# An antibody Fv against a Dysgonomonas DUF3347 protein

The binder covered a mostly helical surface of a DUF3347 domain-containing protein from Dysgonomonas. Two helical stretches offered nonpolar side chains and a glutamate, a threonine-rich loop ran between them, and a hydrophobic segment near the N-terminus bordered the site.

Target sequence: MKAVDLRKSVVLVFTILLSSMAAFAQNDKRTEAAKEAATLLTNTMAESLDLTQDQKEAVAKYNTAYTMVLFTTTPLSDDMVKEFDSTLDTNLKGVLNDEQYTIWSEKKNDWLTIIKQKVPKEELPE

Starting Fv: VH: QVQLQQSGPRLVRPSQTLSLTCAISGDSVDGFRLAWSWIRQSPSRGLEWLGRTYYFLRWRNDYAVSVKSRITVNPDTSRNQFTLQLNSVTPEDTALYYCARDVYSPHTIFIWGQGTLVTVSS VL: QSALTQPASVSGSPGQSITISCTGTSSDVGFGNYVSWYQQHPDKAPKVLLYEVSKRPSGVSSRFSGSKSGNTASLTISGLQAEDQADYHCSSFTKDGTTVFGGGTKLTVL

Structure prediction before any mutation:
Amino acid sequence: MKAVDLRKSVVLVFTILLSSMAAFAQNDKRTEAAKEAATLLTNTMAESLDLTQDQKEAVAKYNTAYTMVLFTTTPLSDDMVKEFDSTLDTNLKGVLNDEQYTIWSEKKNDWLTIIKQKVPKEELPE
Amino acid sequence: QVQLQQSGPRLVRPSQTLSLTCAISGDSVDGFRLAWSWIRQSPSRGLEWLGRTYYFLRWRNDYAVSVKSRITVNPDTSRNQFTLQLNSVTPEDTALYYCARDVYSPHTIFIWGQGTLVTVSS
Amino acid sequence: QSALTQPASVSGSPGQSITISCTGTSSDVGFGNYVSWYQQHPDKAPKVLLYEVSKRPSGVSSRFSGSKSGNTASLTISGLQAEDQADYHCSSFTKDGTTVFGGGTKLTVL
Repeated sequence: MKAVDLRKSVVLVFTILLSSMAAFAQNDKRTEAAKEAATLLTNTMAESLDLTQDQKEAVAKYNTAYTMVLFTTTPLSDDMVKEFDSTLDTNLKGVLNDEQYTIWSEKKNDWLTIIKQKVPKEELPE
Repeated sequence: QVQLQQSGPRLVRPSQTLSLTCAISGDSVDGFRLAWSWIRQSPSRGLEWLGRTYYFLRWRNDYAVSVKSRITVNPDTSRNQFTLQLNSVTPEDTALYYCARDVYSPHTIFIWGQGTLVTVSS
Repeated sequence: QSALTQPASVSGSPGQSITISCTGTSSDVGFGNYVSWYQQHPDKAPKVLLYEVSKRPSGVSSRFSGSKSGNTASLTISGLQAEDQADYHCSSFTKDGTTVFGGGTKLTVL
């Protein structure tokens, strides 16, 4: 506890977080996996859609937000997945031009299936 | 350190709207994986979860079936708080009301507010 | 008419162990491992004892343990002490995305 310090507020927050960190330890690994999946999806899109640098940065932000909720939400219901997919699609439509969005619409099911296969399985206490 | 401070009227007349506020310090109402719940407790019903609000790519709500037609839980990011509105109250809504920091995985309330006793009577 | 069934009361003597049951359905207790237990002393807010069936937050005594089989979760308190006299509540996340509570159990330490 002590060595953390940096500040007294940080120590108090760290103590409270430690009481819930056993619950969140798996979620740290899930967030790492989410960031890796977002990078994979973003690079795939940048190459296939010929994204500009500004588009790639915006797409990376949206893909990361998407994979973070997708990978850390447990249980992950079909309805939530459908809403997460719809939100990503809406956000990407605001970044992509019409030609890019058409290609995204054709490929998104294949690409998102790969991402969804990387979602960690629920790890139950046993 | 996270703290929840409740406020709102303690007496509400039948058919009116019960409104309570929960101010948050030490966390953000739009914090990742956090959810913000209202729970009430009465001698006849025990603890009863009413609903929650949370930010997963957009603001979302889940509500208990028993109150779904009458309840709204709203975040306020500018004041870092969240509110309960329960419409068309009756004396059966008399209870001790808690706000709470819920965690949306593992779905557990780790921090409870101090409680506000609300009486619904004429 | 709580969603989860708990015994209304349980009693035990100091040093003994007791178990409190929490029975639901396949849509709540039997749905995943999202069962929590809370201790509530008179005039105080509830305090979490266990989450995800059996996990203890930091600062909770190892005398509190939890398990689940099918649609029934159990809280076991070993080595009963006077301060364990309180109300105990179970809760579960449901497959509909809601949370439900049991009716509560009053533990008396005699």

All structures and effects described here were computed by a predictive model, not measured. Numbering is sequential along each chain and follows no antibody scheme.

At the start, heavy F56 and L57 of CDR-H2 lay against the helices around target V69 and F84, while heavy R58 and R60 formed salt bridges with target E83. Heavy S105 and H107 of CDR-H3 hydrogen-bonded to the backbone of target T74, and light F31, Y34 and F93 gathered around target P75.

## CDR-H3 and the neighbouring heavy loops

For binding to the target, heavy F110D was predicted to be beneficial. Neither the phenylalanine nor the aspartate at this CDR-H3 position kept a steady contact with the target, so direct contacts did not explain the gain. The binder shifted, perhaps because a small acid in place of a ring altered how the loop sat. This variant became the running best.

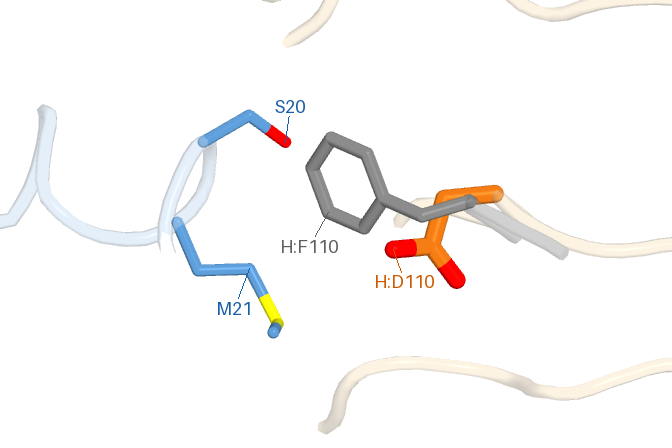
Heavy F110D near target S20 and M21, with the old side chain in gray, the new one in orange and target residues in blue. The close-ups each come from a single predicted structure, whose polar contacts are dashed; only those that persist from model to model count as bonds in the text.

Our model suggested that heavy R33E/Y104L greatly hindered recognition of the target. Heavy R33 in CDR-H1 had rested against target N27 and T72, and heavy Y104 in CDR-H3 against target M80. With one charge reversed and the aromatic ring removed, the binder could not be placed reliably. Either change could have been responsible, and neither was kept.

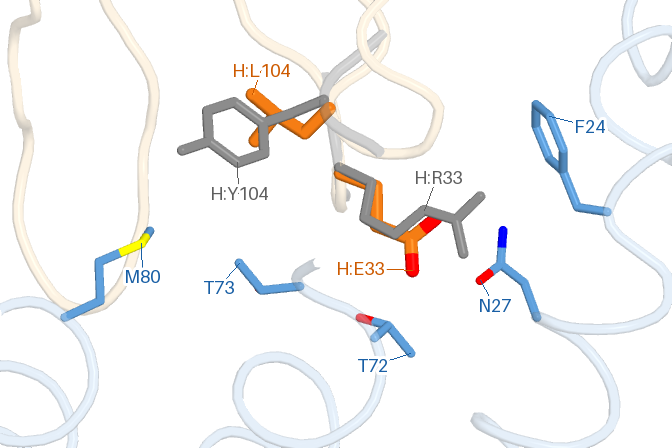
Heavy R33E/Y104L overlaid on the earlier pose, with target F24, N27, T72, T73 and M80.

There was reason to expect that heavy D27V/D30W/P106M with light Y51I made binding much weaker. The three heavy positions had no lasting target contact, and light Y51 in the framework only grazed target A23, so lost contacts hardly explained why the modelled complex became uncertain. Replacing two CDR-H1 aspartates and a CDR-H3 proline may have disturbed the loop shapes. The variant was set aside.

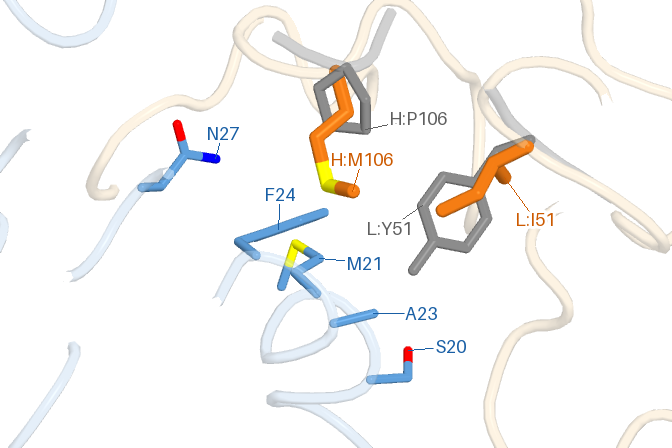
Heavy P106M and light Y51I overlaid on the earlier pose, with target S20, M21, A23, F24 and N27.

The predicted binding outcome for heavy Y54P, compared with the running best, was a loss. This CDR-H2 tyrosine had only brushed target M80, and proline made no steady contact. As the binder moved, heavy S105 gained a hydrogen bond to the target T72 backbone and heavy T108 met target F24, but heavy F32 left target T72 and heavy F56 left target M80. Proline restricts the backbone and may have distorted the loop. Tyrosine was retained.

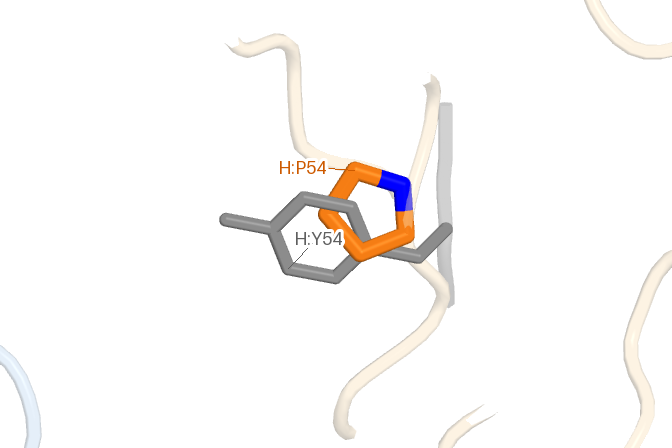
Heavy Y54P, with the old binder overlaid on the new pose and no target residue near enough to draw.

For target binding, heavy R33L was computed to be strongly detrimental. Arginine had lain against target N27 and T72, whereas the leucine variant had no dependable placement and was dropped. A branched, nonpolar side chain probably suited these polar neighbours poorly.

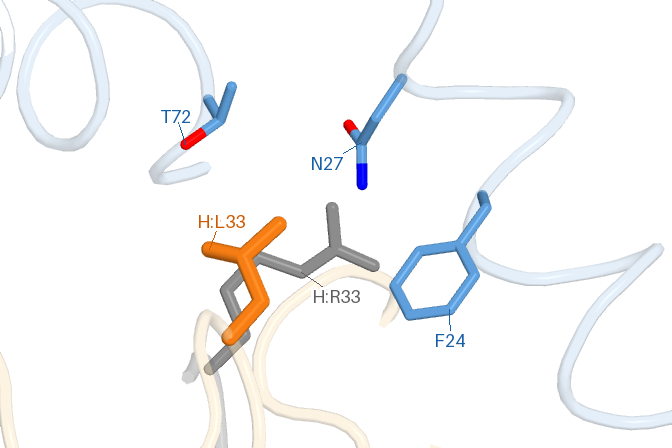
Heavy R33L with target F24, N27 and T72.

The model suggested that heavy Y104A/H107Q severely hindered recognition. Heavy Y104 had covered target M80, while heavy H107 had hydrogen-bonded to the target T74 backbone and leaned on target P75. No convincing complex remained without these two CDR-H3 rings, though their separate contributions could not be told apart. The running best still carried only heavy F110D.

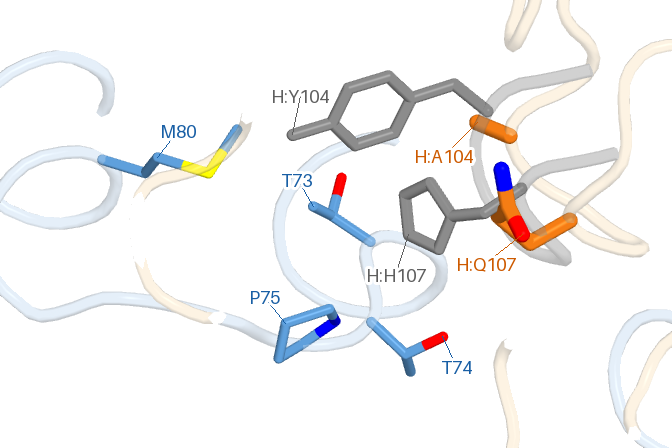
Heavy Y104A/H107Q overlaid on the earlier pose, with target T73, T74, P75 and M80.

## CDR-H2 on the helices and CDR-H1 beside them

There was reason to expect that heavy F56L/Y104R made binding stronger. The smaller heavy L56 held on to target V69 and F84 but no longer reached T73 or M80, and heavy R104 gave up the tyrosine's contact with target M80.

The binder also settled differently. Heavy R33 gained a salt bridge with target D28, light N33 hydrogen-bonded to the target E123 backbone, and light Y34 pressed against target E122. Meanwhile heavy L57 left target A65, heavy H107 left target P75, and heavy S105 lost its bond to the target T74 backbone. The benefit may have come from this wider rearrangement, and both changes entered the running best.

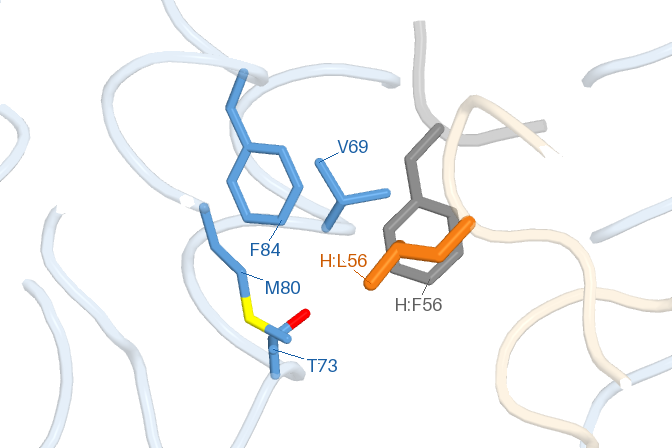
Heavy F56L with target V69, T73, M80 and F84.

With that running best as the point of comparison, the modelled binding outcome for heavy R33Q was a loss. Arginine had touched target A25 and T72, hydrogen-bonded to the A25 backbone and paired with target D28. In a shifted pose, glutamine stayed against target T72 and hydrogen-bonded to both T72 and T73. Those bonds apparently did not repay the loss of the salt bridge and backbone bond, so arginine stayed.

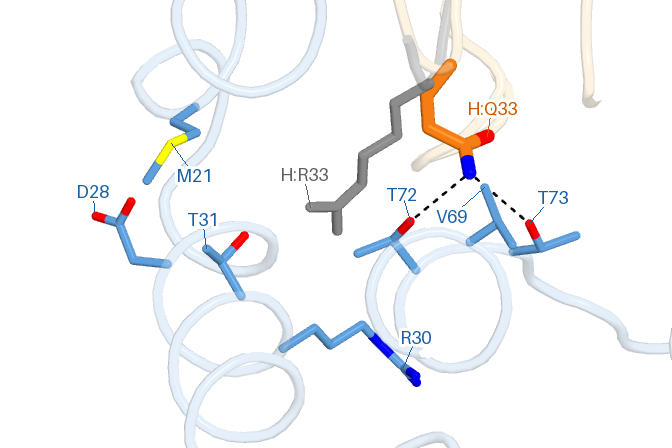
Heavy R33Q with nearby target residues, including D28, T72 and T73.

For binding to the target, heavy L56F/L57M was predicted to be highly detrimental. Heavy L56 had sat on target V69 and F84, and heavy L57 on target F84 and T87. The replacements were also hydrophobic, yet the variant could not be positioned with confidence. The old contacts offered no clear reason, and both leucines remained.

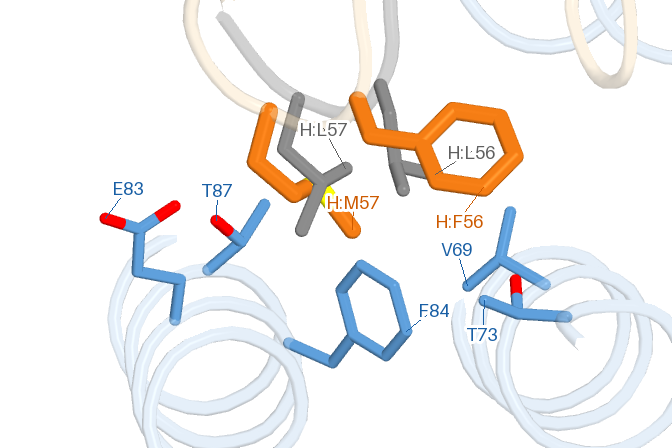
Heavy L56F/L57M with target V69, T73, E83, F84 and T87.

Our model suggested that heavy F32V/L34Y/R60N with light N33I sharply hindered recognition. Heavy F32 had contacted target I16, M68 and T72, heavy L34 had touched target S20, and heavy R60 had paired with target E83. Light N33 had bonded to the target E123 backbone and rested on target L124. The variant altered packing, charge and hydrogen bonding at once, so its uncertain placement could not be traced to one change. It was not kept.

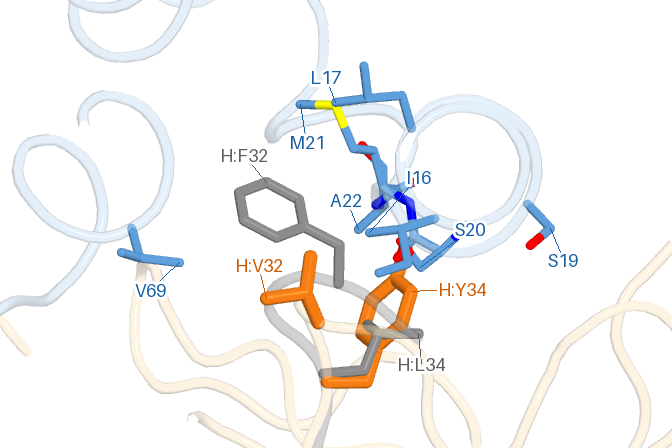
Heavy F32V/L34Y overlaid on the earlier pose, with target residues including I16, L17, S20, M21 and V69.

There was reason to expect that heavy R33G/H107G made binding far weaker. Glycine removed the arginine side chain that had engaged target A25, D28 and T72, along with the histidine that had bonded to the target T74 backbone. It may also have loosened both loops. No reliable pose emerged, and the running best stood.

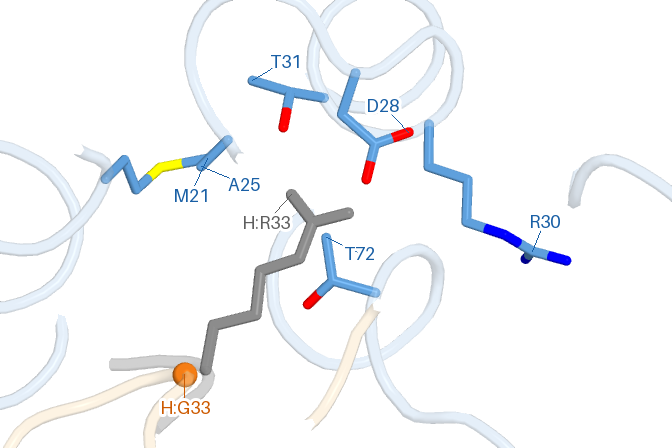
Heavy R33G with nearby target residues, including A25, D28 and T72.

The predicted binding outcome for heavy L56F/L57M/R104Y with light F31I, set against the running best, was a gain. Heavy F56 kept the contacts with target V69 and F84, while heavy M57 extended beyond target F84 and T87 to A65, Y66, V69 and L88. Its flexible side chain plausibly fitted between the helices. Heavy Y104 lightly touched target T73 and M80, where arginine had held nothing, and light I31 lost the phenylalanine's contact with target P75.

As the pose shifted, heavy F32 met target T31 and heavy S105 regained its bond to the target T74 backbone. Heavy R33 exchanged its salt bridge with target D28 for contact with target N27. Light N33 lost its bond to target E123, and light Y34 its packing against target E122.

Since heavy L56F/L57M alone had fared badly on the same background, the pair evidently depended on heavy R104Y, light F31I or both. All four changes were carried forward.

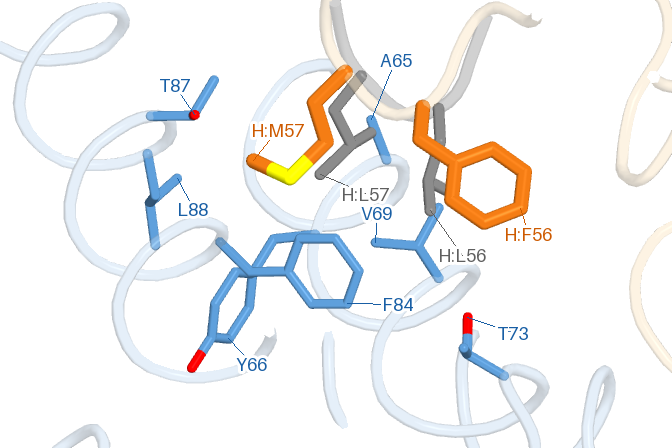
Heavy L56F/L57M, with the old binder overlaid on the new pose, among target A65, Y66, V69, T73, F84, T87 and L88.

## Around the target's threonine loop

For target binding, heavy S105A was modelled as very detrimental. Serine had hydrogen-bonded to the target T74 backbone, and the alanine variant had no trustworthy placement. Alanine lacks only the hydroxyl, which suggested that this group helped anchor CDR-H3 to the loop. Serine was retained.

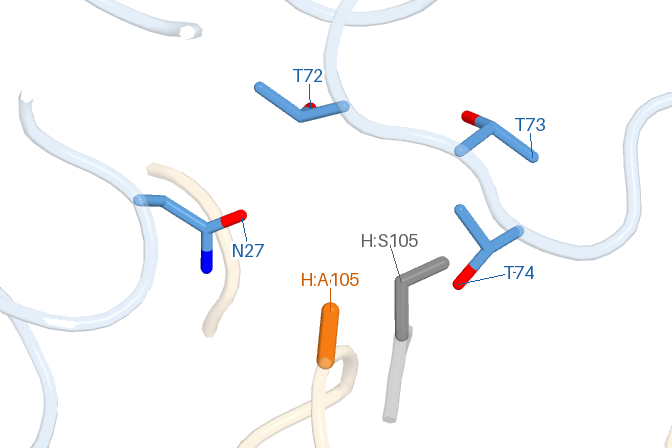
Heavy S105A with target N27, T72, T73 and T74.

The model suggested that heavy R33Y with light Y34R greatly hindered recognition. Heavy R33 had touched target N27, while light Y34 had lain over target T74 and P75 and hydrogen-bonded to target E122. The variant's pose was too uncertain to assign new contacts. Aromatic rings stack well on proline, so losing the light-chain tyrosine may have mattered, as may adding a rigid ring in CDR-H1. Neither change was adopted.

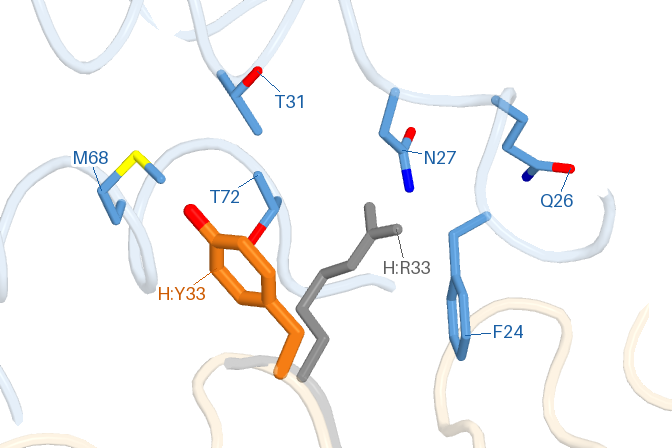
Heavy R33Y overlaid on the earlier pose, with target residues including F24, N27, M68 and T72.

There was reason to expect that heavy R33Q, made on this running best, rendered binding stronger. Glutamine traded the contact with target N27 for hydrogen bonds to target T72 and T73. Heavy F56 also reached target T73, and heavy Y104 settled more firmly on target T73 and M80. Unlike in the earlier R33Q variant, arginine had no salt bridge with target D28 to surrender, which probably explained the opposite outcome. The change was kept.

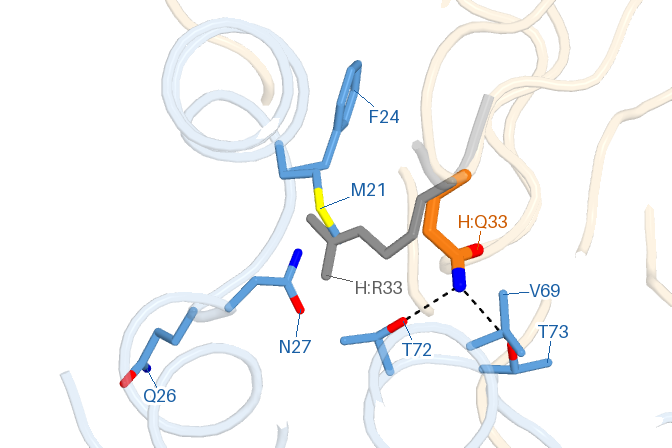
Heavy R33Q with nearby target residues, including N27, V69, T72 and T73.

## The interface as a whole

The best design overall carried heavy R33Q/L57M/F110D and light F31I. Its predicted binding was far better than that of the start, and its interface was modelled with confidence.

Final Fv: VH: QVQLQQSGPRLVRPSQTLSLTCAISGDSVDGFQLAWSWIRQSPSRGLEWLGRTYYFMRWRNDYAVSVKSRITVNPDTSRNQFTLQLNSVTPEDTALYYCARDVYSPHTIDIWGQGTLVTVSS VL: QSALTQPASVSGSPGQSITISCTGTSSDVGIGNYVSWYQQHPDKAPKVLLYEVSKRPSGVSSRFSGSKSGNTASLTISGLQAEDQADYHCSSFTKDGTTVFGGGTKLTVL

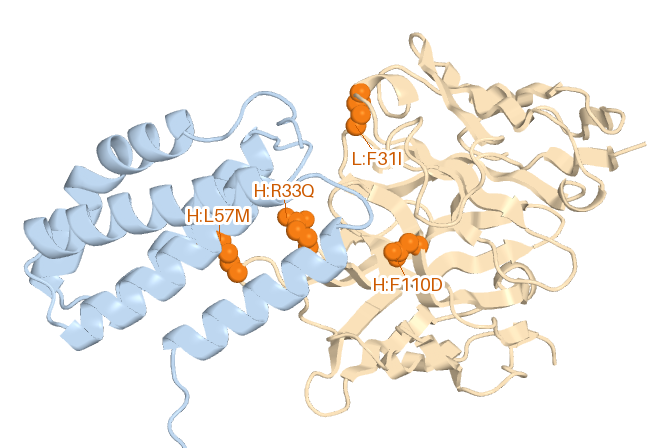
The whole final complex, with the target in pale blue, the binder in pale orange and side chains that differ from the start as orange spheres.

On the helices, the predictions favored hydrophobic side chains with positive charge alongside. Aromatic heavy F56 and flexible heavy M57 covered the patch around target V69 and F84, heavy F32 lay against target L17, M21, M68 and T72, and heavy Y104 reached target T73 and M80. Heavy R58 and R60 paired with target E83. These preferences rested on contacts and combined changes, as none of the positions was varied alone.

At the threonine loop, the predictions favored hydrogen-bonding side chains: heavy Q33 for target T72 and T73, and heavy S105 and H107 for the target T74 backbone. The rings of light Y34 and F93 flanked target P75, while nonpolar heavy V103 and P106 met target F24. Aspartate was preferred to phenylalanine at heavy 110 despite making no steady contact.

The predictions argued against removing the heavy S105 hydroxyl, placing proline at heavy 54 or putting leucine at heavy 33. They also cautioned against moving a change between backgrounds unchecked, since heavy R33Q and heavy L56F/L57M each appeared in both a loss and a gain.